Antibody Fv variants against an Enterococcus thioredoxin domain-containing protein

The target was a thioredoxin domain-containing protein from Enterococcus.

Target sequence: MEKLSMVQESLSNEANNVVFISSETCSICHVDEPKVRKLAKEASIPFHHLDILHEPELAGFFEVLTVPAVLVYHDGKEIARQARFIDFTTLNELLQQLPKDSETTDYQTLFGEQ

Starting Fv, with heavy (HC) and light (LC) chains each numbered sequentially: VH: QVQLQESGPGLVKPSETLSLTCTVSGFLDKKDEIHWVRQAPGKGLEWLGVIDDNHMPIYNTPFTSRLTISVDTSKNQFSLKLSSVTAADTAVYYCARDVRGVIYHWGQGTLVTVSS VL: EIVLTQSPDFQSVTPKEKVTITCRASQSVFSFLHWYQQKPDQSPKLLIKHASTLMSGIPSRFSGSGSGTDFTLTINSLEAEDAATYYCQQSFQDPLTFGQGTKLEIK

Folding the sequences together gives this model.
């Protein structure tokens, strides 16, 4: 179980991060956590698992309304989230398309700026 | 304004399948979810499950083997099927719209009686 | 699942009196608890969302408070039209659950 401070450090230091917020009494969370973890690992993106019952301040910090919640970060900013219903196909497509580092060559950005 | 209307047969025989439709008129955001809730006569509210137009439904645990919730996006129609019904399934059935995590708009409800 | 226990189950009340209804959750739901009013033969109506946010069009005599596991719905000067059954409901995690209800009658 990770602490919020360790996750905040990773959000600052890594190009991409996946944050999974759960409750230990949430049975859907137990089913979904390993699936999200697998997708993050396959994309070589750091995966963080936080339990909101053990760290109640997570509700305010991440603005969590319900669990499970999956938040995707790029360059320290939240760029996507899913809550309650996790669409693993959409999540996987997003994770596979993220720039792997902060490289300024950015062809994906260049295509969007045409 | 969003309006929800339940429809279906009011009488279902034991062991058969209860089948209901919820028609939604007005604007429905893709992030809005449709819930099904029932209320046996004189009893409290019982949550059955929820769905949006792009996801698998989530069912309340006692119903996972008998309940199917689905959506037809071309008709803005949500469906509930409950198989192998008994008298205990007699209730008013509601569909309701969730707006950003809060159940806000309710249909008028439809009574389904399970009886020989 | 998260069990919501309301108290009292039933109360007969004189108009103009203050009424307090409690809802206790079996685990923290933070502030993701909502209150509904249901009059006979009607659909439930959302009164208060997120523990304390009064919905538009609901009279100011209604208020909600609490967080975590203990929540309260208050009617500060009961009116005759407030005779109804009141439910708390949590949206923090599935399955969504309702309290068993509190029926208010006018004496």
């Amino acid at each position: 179980m990770e602490k919020l401070s360790m996750v905040q450090e990773s959000l600052s230091n890594e190009a991409n991060n996946v944050v999974f917020i759960s409750s230990e009494t949430c049975s859907i969370c137990h089913v979904d956590e390993p699936k999200v973890r697998k997708l993050a690992k396959e994309a070589s993106i750091p995966f963080h698992h936080l339990d909101i019952l053990h760290e109640p301040e997570l509700a305010g910090f991440f603005e969590v309304l319900t669990v499970p919640a999956v938040l995707v970060y790029h360059d320290g900013k939240e760029i996507a989230r899913q809550a309650r219903f996790i669409d693993f196909t959409t999540l996987n497509e997003l994770l596979q398309q993220l720039p792997k580092d902060s490289e300024t060559t950015d062809y994906q950005t260049l295509f969007g700026e045409q | 304004q969003v309006q929800l209307q339940e429809s279906g047969p009011g009488l279902v025989k034991p062991s058969e399948t209860l089948s209901l439709t919820c028609t939604v008129s007005g604007f429905l955001d893709k992030k809005d979810e449709i819930h099904w809730v029932r209320q046996a006569p004189g009893k409290g509210l019982e949550w059955l499950g929820v769905i949006d137009d792009n996801h698998m439904p989530i069912y309340n645990t006692p119903f996972t083997s008998r309940l199917t919730i689905s959506v037809d996006t071309s008709k803005n129609q949500f469906s509930l099927k409950l198989s192998s019904v008994t008298a205990a399934d007699t209730a008013v059935y509601y569909c309701a719209r969730d707006v950003r995590g809060v159940i806000y708009h309710w249909g008028q409800g439809t009574l389904v009686t399970v009886s020989s | 699942e998260i069990v919501l226990t309301q108290s009292p189950d039933f109360q007969s009340v004189t108009p103009k009196e203050k009424v307090t209804i409690t809802c206790r959750a079996s685990q923290s739901v933070f502030s993701f608890l909502h209150w509904y009013q249901q009059k006979p033969d009607q659909s439930p109506k959302l009164l208060i969302k997120h523990a304390s946010t009064l919905m538009s069009g609901i009279p100011s005599r209604f208020s909600g408070s609490g967080s975590g596991t203990d929540f309260t719905l208050t009617i500060n000067s009961l009116e005759a039209e407030d005779a109804a059954t009141y439910y708390c409901q949590q949206s923090f995690q599935d399955p969504l659950t309702f309290g068993q209800g509190t029926k208010l009658e006018i004496k």

All structures and binding effects described here were computed, and none was measured in an experiment.

The first variant, made from the starting Fv, was HC M56Q + LC D94W. HC Met56 only grazed target Phe85, whereas LC Asp94 lay against target Ile28 and Arg84 and formed a salt bridge with the arginine. The predicted effect was strongly negative, and the starting Fv remained the current lead. No reliable binding mode emerged. Replacing a charge partner of target Arg84 with a bulky indole seemed the likelier cause, although the two substitutions were not separated.

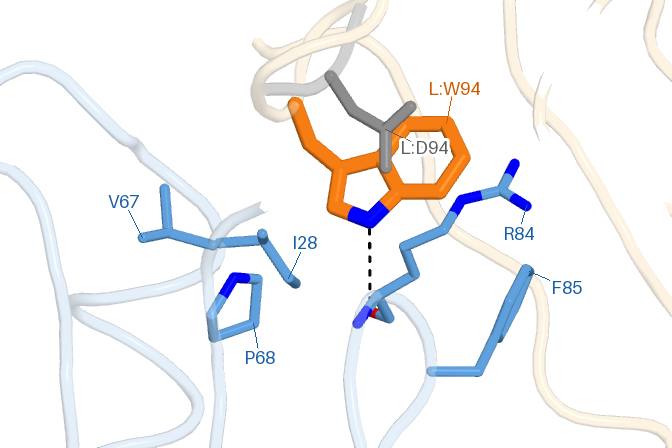
LC D94W near target Ile28, Arg84 and Phe85, with the old side chain in gray, the new one in orange and target residues in blue. In every panel, a dashed line is a polar contact in that particular model; some don't hold up in repeat predictions, and the text doesn't count them.

HC I58F + LC F32E changed two hydrophobic contacts: HC Ile58 rested on target Ile28 and Phe85, and LC Phe32 on target Val64 and Leu65. This variant was a far poorer predicted binder and could not be placed with confidence. A carboxylate beside two aliphatic side chains would probably be costly, and the larger ring at HC 58 may also have fitted badly.

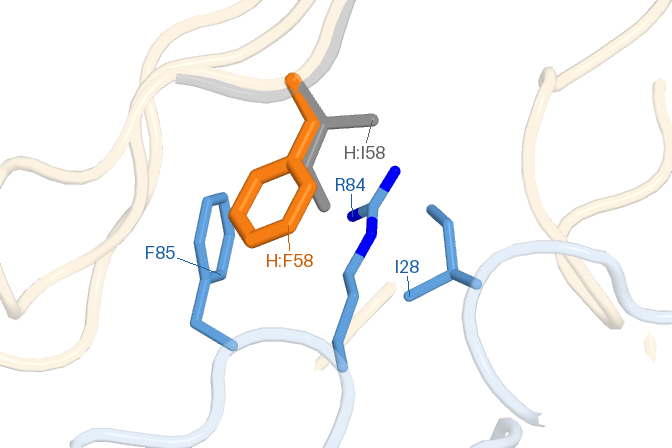
HC I58F overlaid on the lead's pose, with target Ile28, Arg84 and Phe85.

HC I58R altered only the isoleucine that touched target Ile28 and Phe85. It was expected to reduce affinity. The model was too uncertain to show new contacts, but a long, charged side chain plausibly suited this nonpolar patch less well than a compact, branched one.

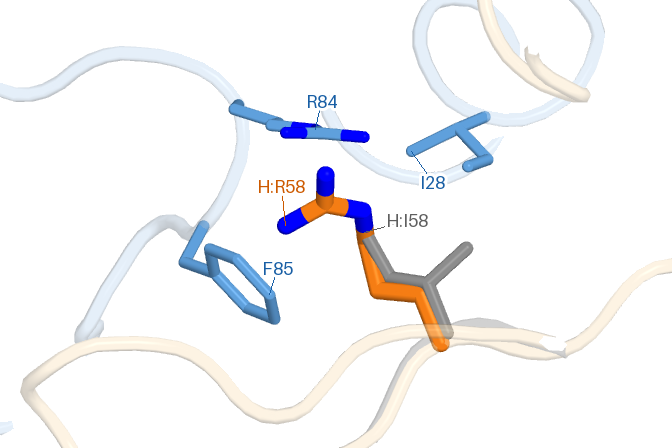
HC I58R superimposed on the lead's pose beside target Ile28, Arg84 and Phe85.

HC E33H replaced a glutamate that formed a salt bridge with target Arg84 and leaned on target Phe85. The predicted effect was neutral, and the substitution was not carried forward. The histidine kept the Phe85 contact but lost the salt bridge. That bridge may have been dispensable because HC Asp98 and LC Asp94 were also available to pair with the same arginine.

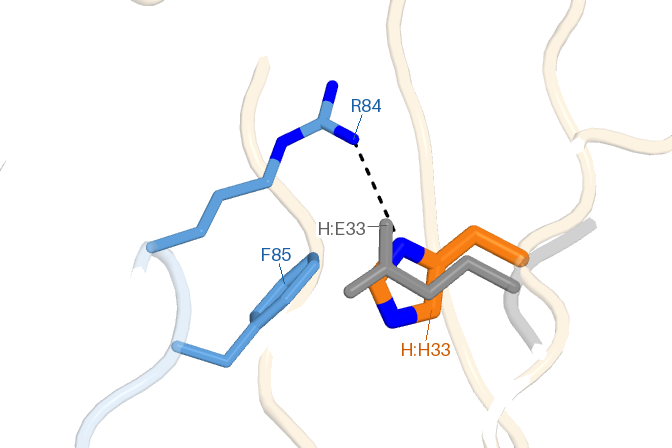
HC E33H next to target Arg84 and Phe85.

LC F92Y added a hydroxyl to a ring that sat against target Ile52 and Val67. The backbone of LC Phe92 also made hydrogen bonds to target Thr66 and the main chain of Val67. The substitution was expected to reduce affinity sharply, and it left no dependable pose. The hydrophobic site probably offered the hydroxyl too little room or no polar partner.

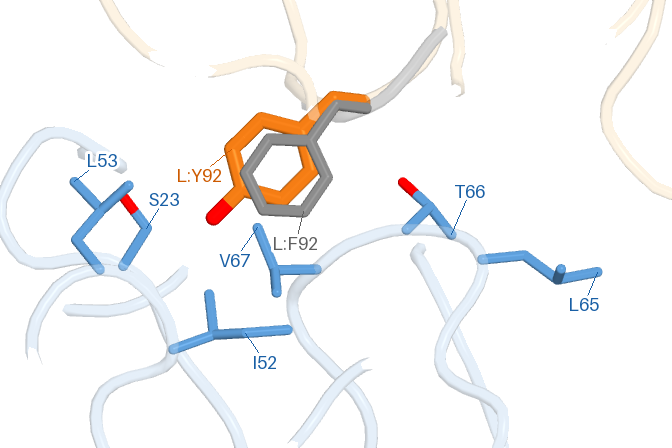
LC F92Y laid onto the lead's pose among target Ile52, Leu53, Thr66 and Val67.

LC Q27Y + LC Q93L exchanged two glutamines. LC Gln27 touched and hydrogen-bonded to target Thr25, while LC Gln93 hydrogen-bonded to target Ser23 and Thr25 and contacted Cys26. The result was a much poorer predicted binder with an uncertain orientation. Leucine cannot reproduce an amide's hydrogen bonds, which offered one explanation, though the tyrosine could have contributed.

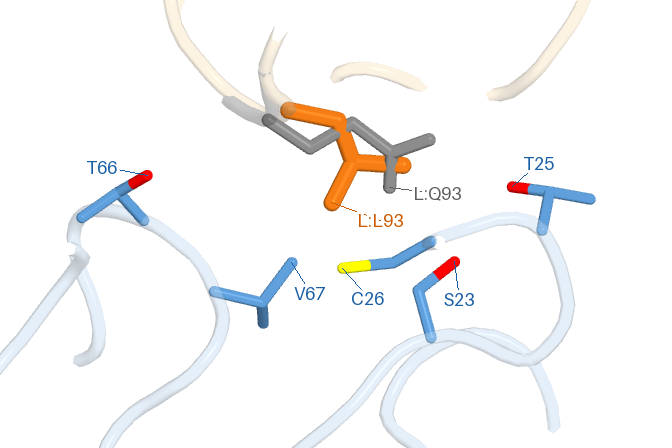
LC Q93L overlaid on the lead's pose near target Ser23, Thr25 and Cys26.

HC I58R + LC F92N combined the arginine substitution beside target Ile28 and Phe85 with replacement of the ring on target Ile52 and Val67. Here the predicted effect was strongly negative, and no convincing complex was obtained. The drop exceeded that for HC I58R alone, suggesting that a small, polar asparagine served the nonpolar site around LC 92 poorly.

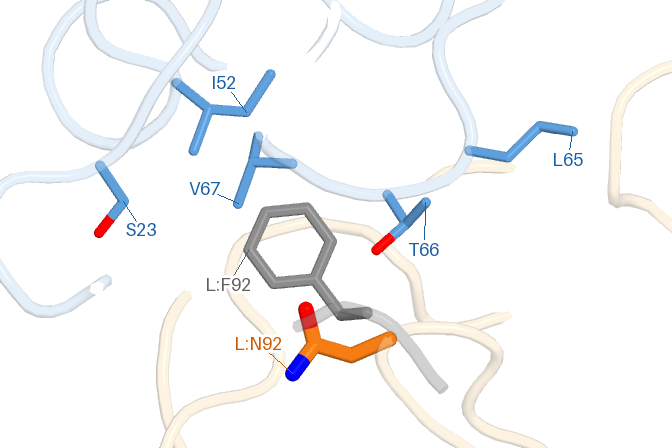
LC F92N with target Ile52, Thr66 and Val67.

LC F92L + LC Q93I changed adjacent CDR-L3 residues, the phenylalanine against target Ile52 and Val67 and the glutamine bonded to target Ser23 and Thr25. Together they were expected to reduce affinity greatly. New contacts could not be assigned. As with LC Q93L, loss of the amide was a plausible cause, but neither variant isolated it.

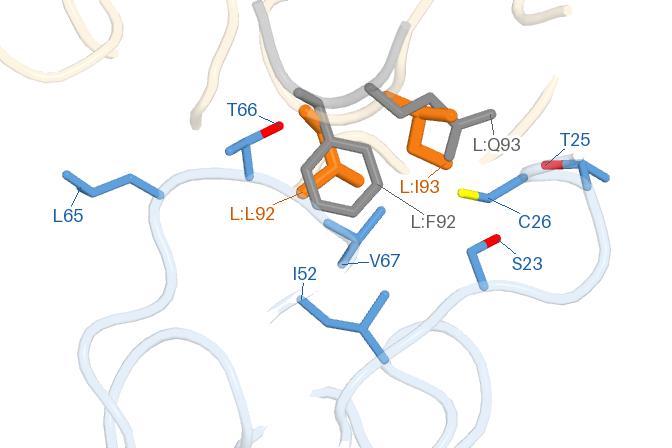
LC F92L + LC Q93I beside target Ser23, Thr25, Cys26, Ile52 and Val67.

HC D98E + LC D94G involved both aspartates that formed salt bridges with target Arg84, of which LC Asp94 also touched target Ile28. This was a far poorer predicted binder, without a well-defined pose. Glycine removed one carboxylate and may have loosened the loop, while the longer glutamate may have mispositioned the other.

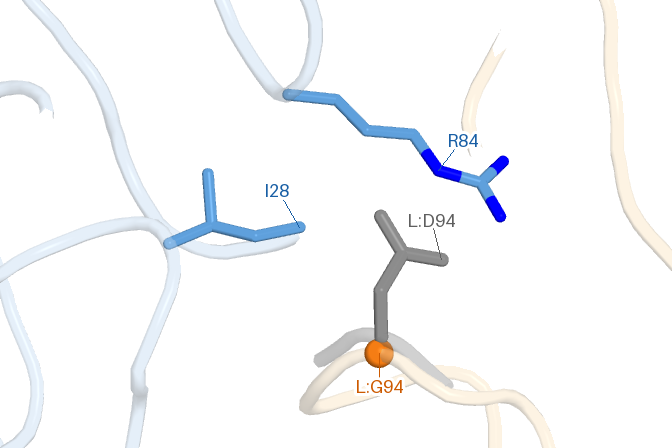
LC D94G superimposed on the lead's pose, with target Ile28 and Arg84.

In LC F30V + LC D94Q, the residues replaced were a phenylalanine spanning target Ile52, Pro56 and Ala59 and the light-chain aspartate paired with target Arg84. The predicted effect was negative. The model gave no trustworthy contacts, so either the shorter reach of valine or the missing charge on glutamine could have been responsible.

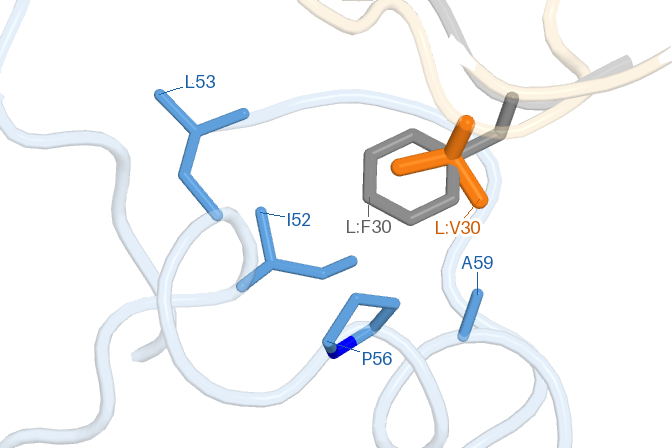
LC F30V facing target Ile52, Leu53, Pro56 and Ala59.

HC I51W enlarged a CDR-H2 residue that made only glancing contact with target Phe85. It was expected to reduce affinity substantially, and the Fv could not be positioned reliably. So marginal a contact did not explain the result. Tryptophan may instead have disturbed the packing that supports the loop.

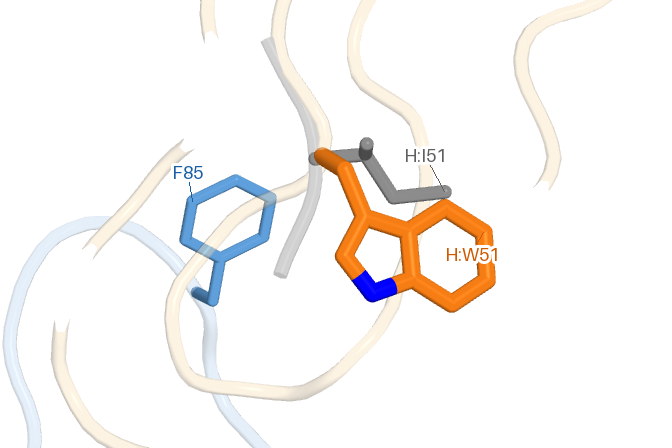
HC I51W laid onto the lead's pose near target Phe85.

HC V50G + HC I51Y changed that same isoleucine along with the neighboring valine, which bore directly on target Phe85. The pair gave a much poorer predicted binder with no clear binding mode. Glycine may have removed support for the target's ring, and tyrosine may have crowded the base of CDR-H2.

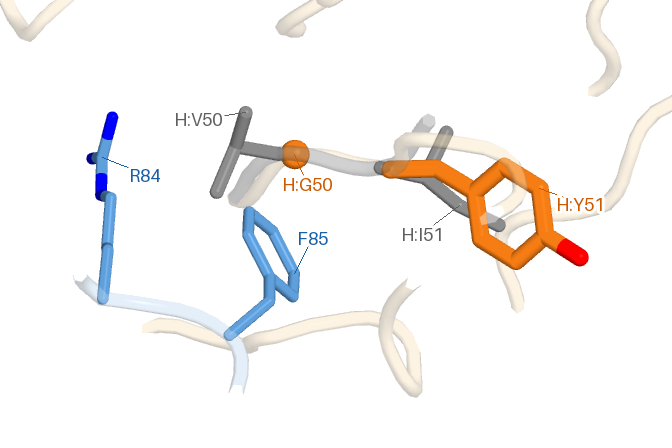
HC V50G + HC I51Y overlaid on the lead's pose, with target Arg84 and Phe85.

HC V50F + HC R100Y put aromatic rings in place of the valine against target Phe85 and an arginine that just brushed target Leu65. The predicted effect was large and negative, and the interface could not be modeled with confidence. Taken with the glycine variant, this hinted that HC 50 preferred a side chain of moderate size, although both variants carried a second substitution.

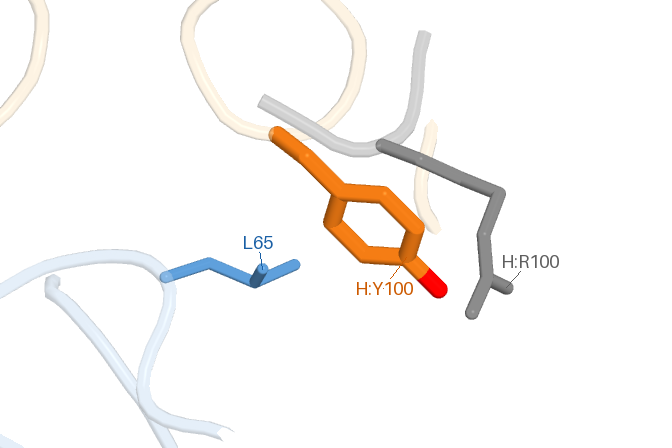
HC R100Y superimposed on the lead's pose beside target Leu65.

HC G101F added a side chain at a CDR-H3 position that had no consistent contact with the target. It was expected to enhance affinity greatly, and this variant became the current lead. The new ring lay against target Leu65, Thr66, Ala83 and Arg84. Elsewhere, HC Ile58 gained contact with target Arg84, and LC Phe92 with target Ser23 and Leu53. The phenylalanine probably filled vacant space between two target segments that the Fv already held, burying more surface without sacrificing an existing side chain.

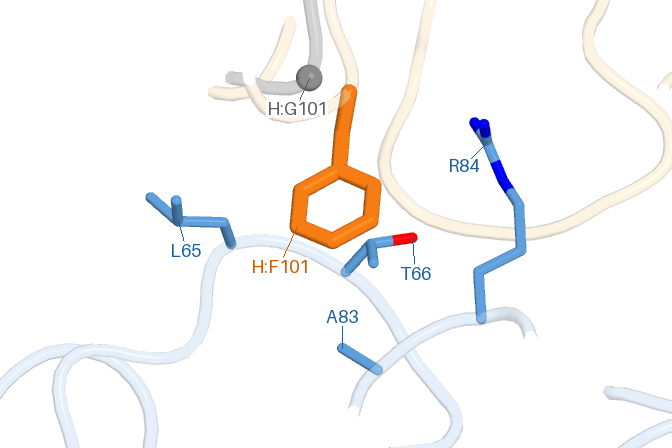
HC G101F among target Leu65, Thr66, Ala83 and Arg84.

LC F30L + LC F92L was made with HC Phe101 in place. In the current lead, LC Phe30 touched target Ile52, Leu53, Pro56 and Ala59, and LC Phe92 touched target Ser23, Ile52, Leu53 and Val67. The variant was a better predicted binder, and both substitutions were kept. LC Leu30 retained contact with target Ile52 and Pro56, while LC Leu92 stayed against target Val67 and preserved the backbone hydrogen bonds to Thr66 and Val67. LC Phe32 lost its contact with target Val64. The reduced contacts did not explain the gain, though the smaller leucines may have let the Fv settle more comfortably. Since LC F92L was accommodated here, the earlier penalty with LC Q93I more likely came from the isoleucine, with the caveat that the backgrounds differed.

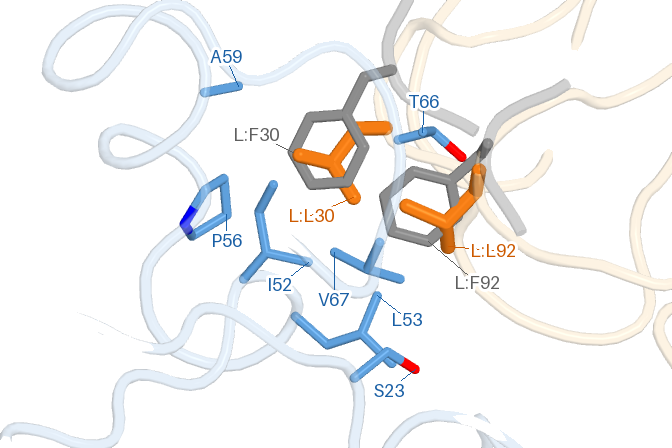
LC F30L + LC F92L with target Ile52, Leu53, Pro56, Thr66 and Val67.

The top-ranked design was HC G101F + LC F30L + LC F92L, a far better predicted binder than the starting Fv, with a confidently modeled interface.

Final sequence: VH: QVQLQESGPGLVKPSETLSLTCTVSGFLDKKDEIHWVRQAPGKGLEWLGVIDDNHMPIYNTPFTSRLTISVDTSKNQFSLKLSSVTAADTAVYYCARDVRFVIYHWGQGTLVTVSS VL: EIVLTQSPDFQSVTPKEKVTITCRASQSVLSFLHWYQQKPDQSPKLLIKHASTLMSGIPSRFSGSGSGTDFTLTINSLEAEDAATYYCQQSLQDPLTFGQGTKLEIK

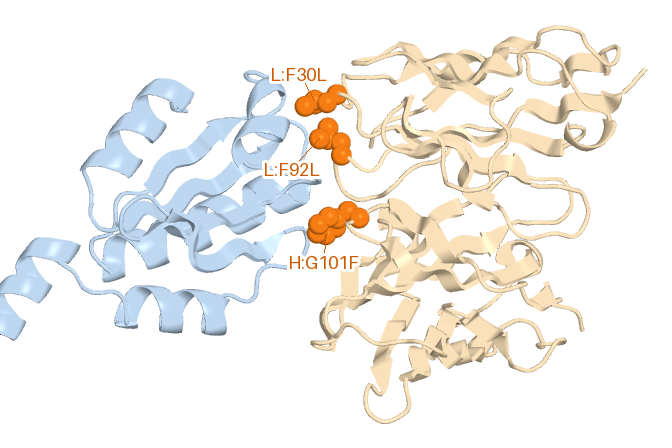
The whole final complex, with the target in pale blue, the Fv in pale orange and the side chains that differ from the start as orange spheres.

Overall, the predictions favored a binder that surrounded target Arg84 and Phe85 and covered the stretch from Leu65 to Val67. The clearest gain came from phenylalanine at HC 101, which reached both segments. Aspartates at HC 98 and LC 94 supplied the charge partners for target Arg84, whereas HC 33 could do without its acid. Compact aliphatic residues at HC 50 and HC 58 suited target Phe85.

On the light chain, the predictions favored nonpolar side chains at LC 30, LC 32 and LC 92, with leucines at 30 and 92 jointly preferred to phenylalanines once HC Phe101 was present. Glutamines at LC 27 and LC 93 provided the hydrogen bonds to the polar patch around target Ser23 and Thr25. Single substitutions argued against arginine at HC 58, tryptophan at HC 51 and tyrosine at LC 92. Paired ones argued, less directly, against an acid at LC 32, an aliphatic residue at LC 93, a large change in size at HC 50 and loss of the aspartate at LC 94.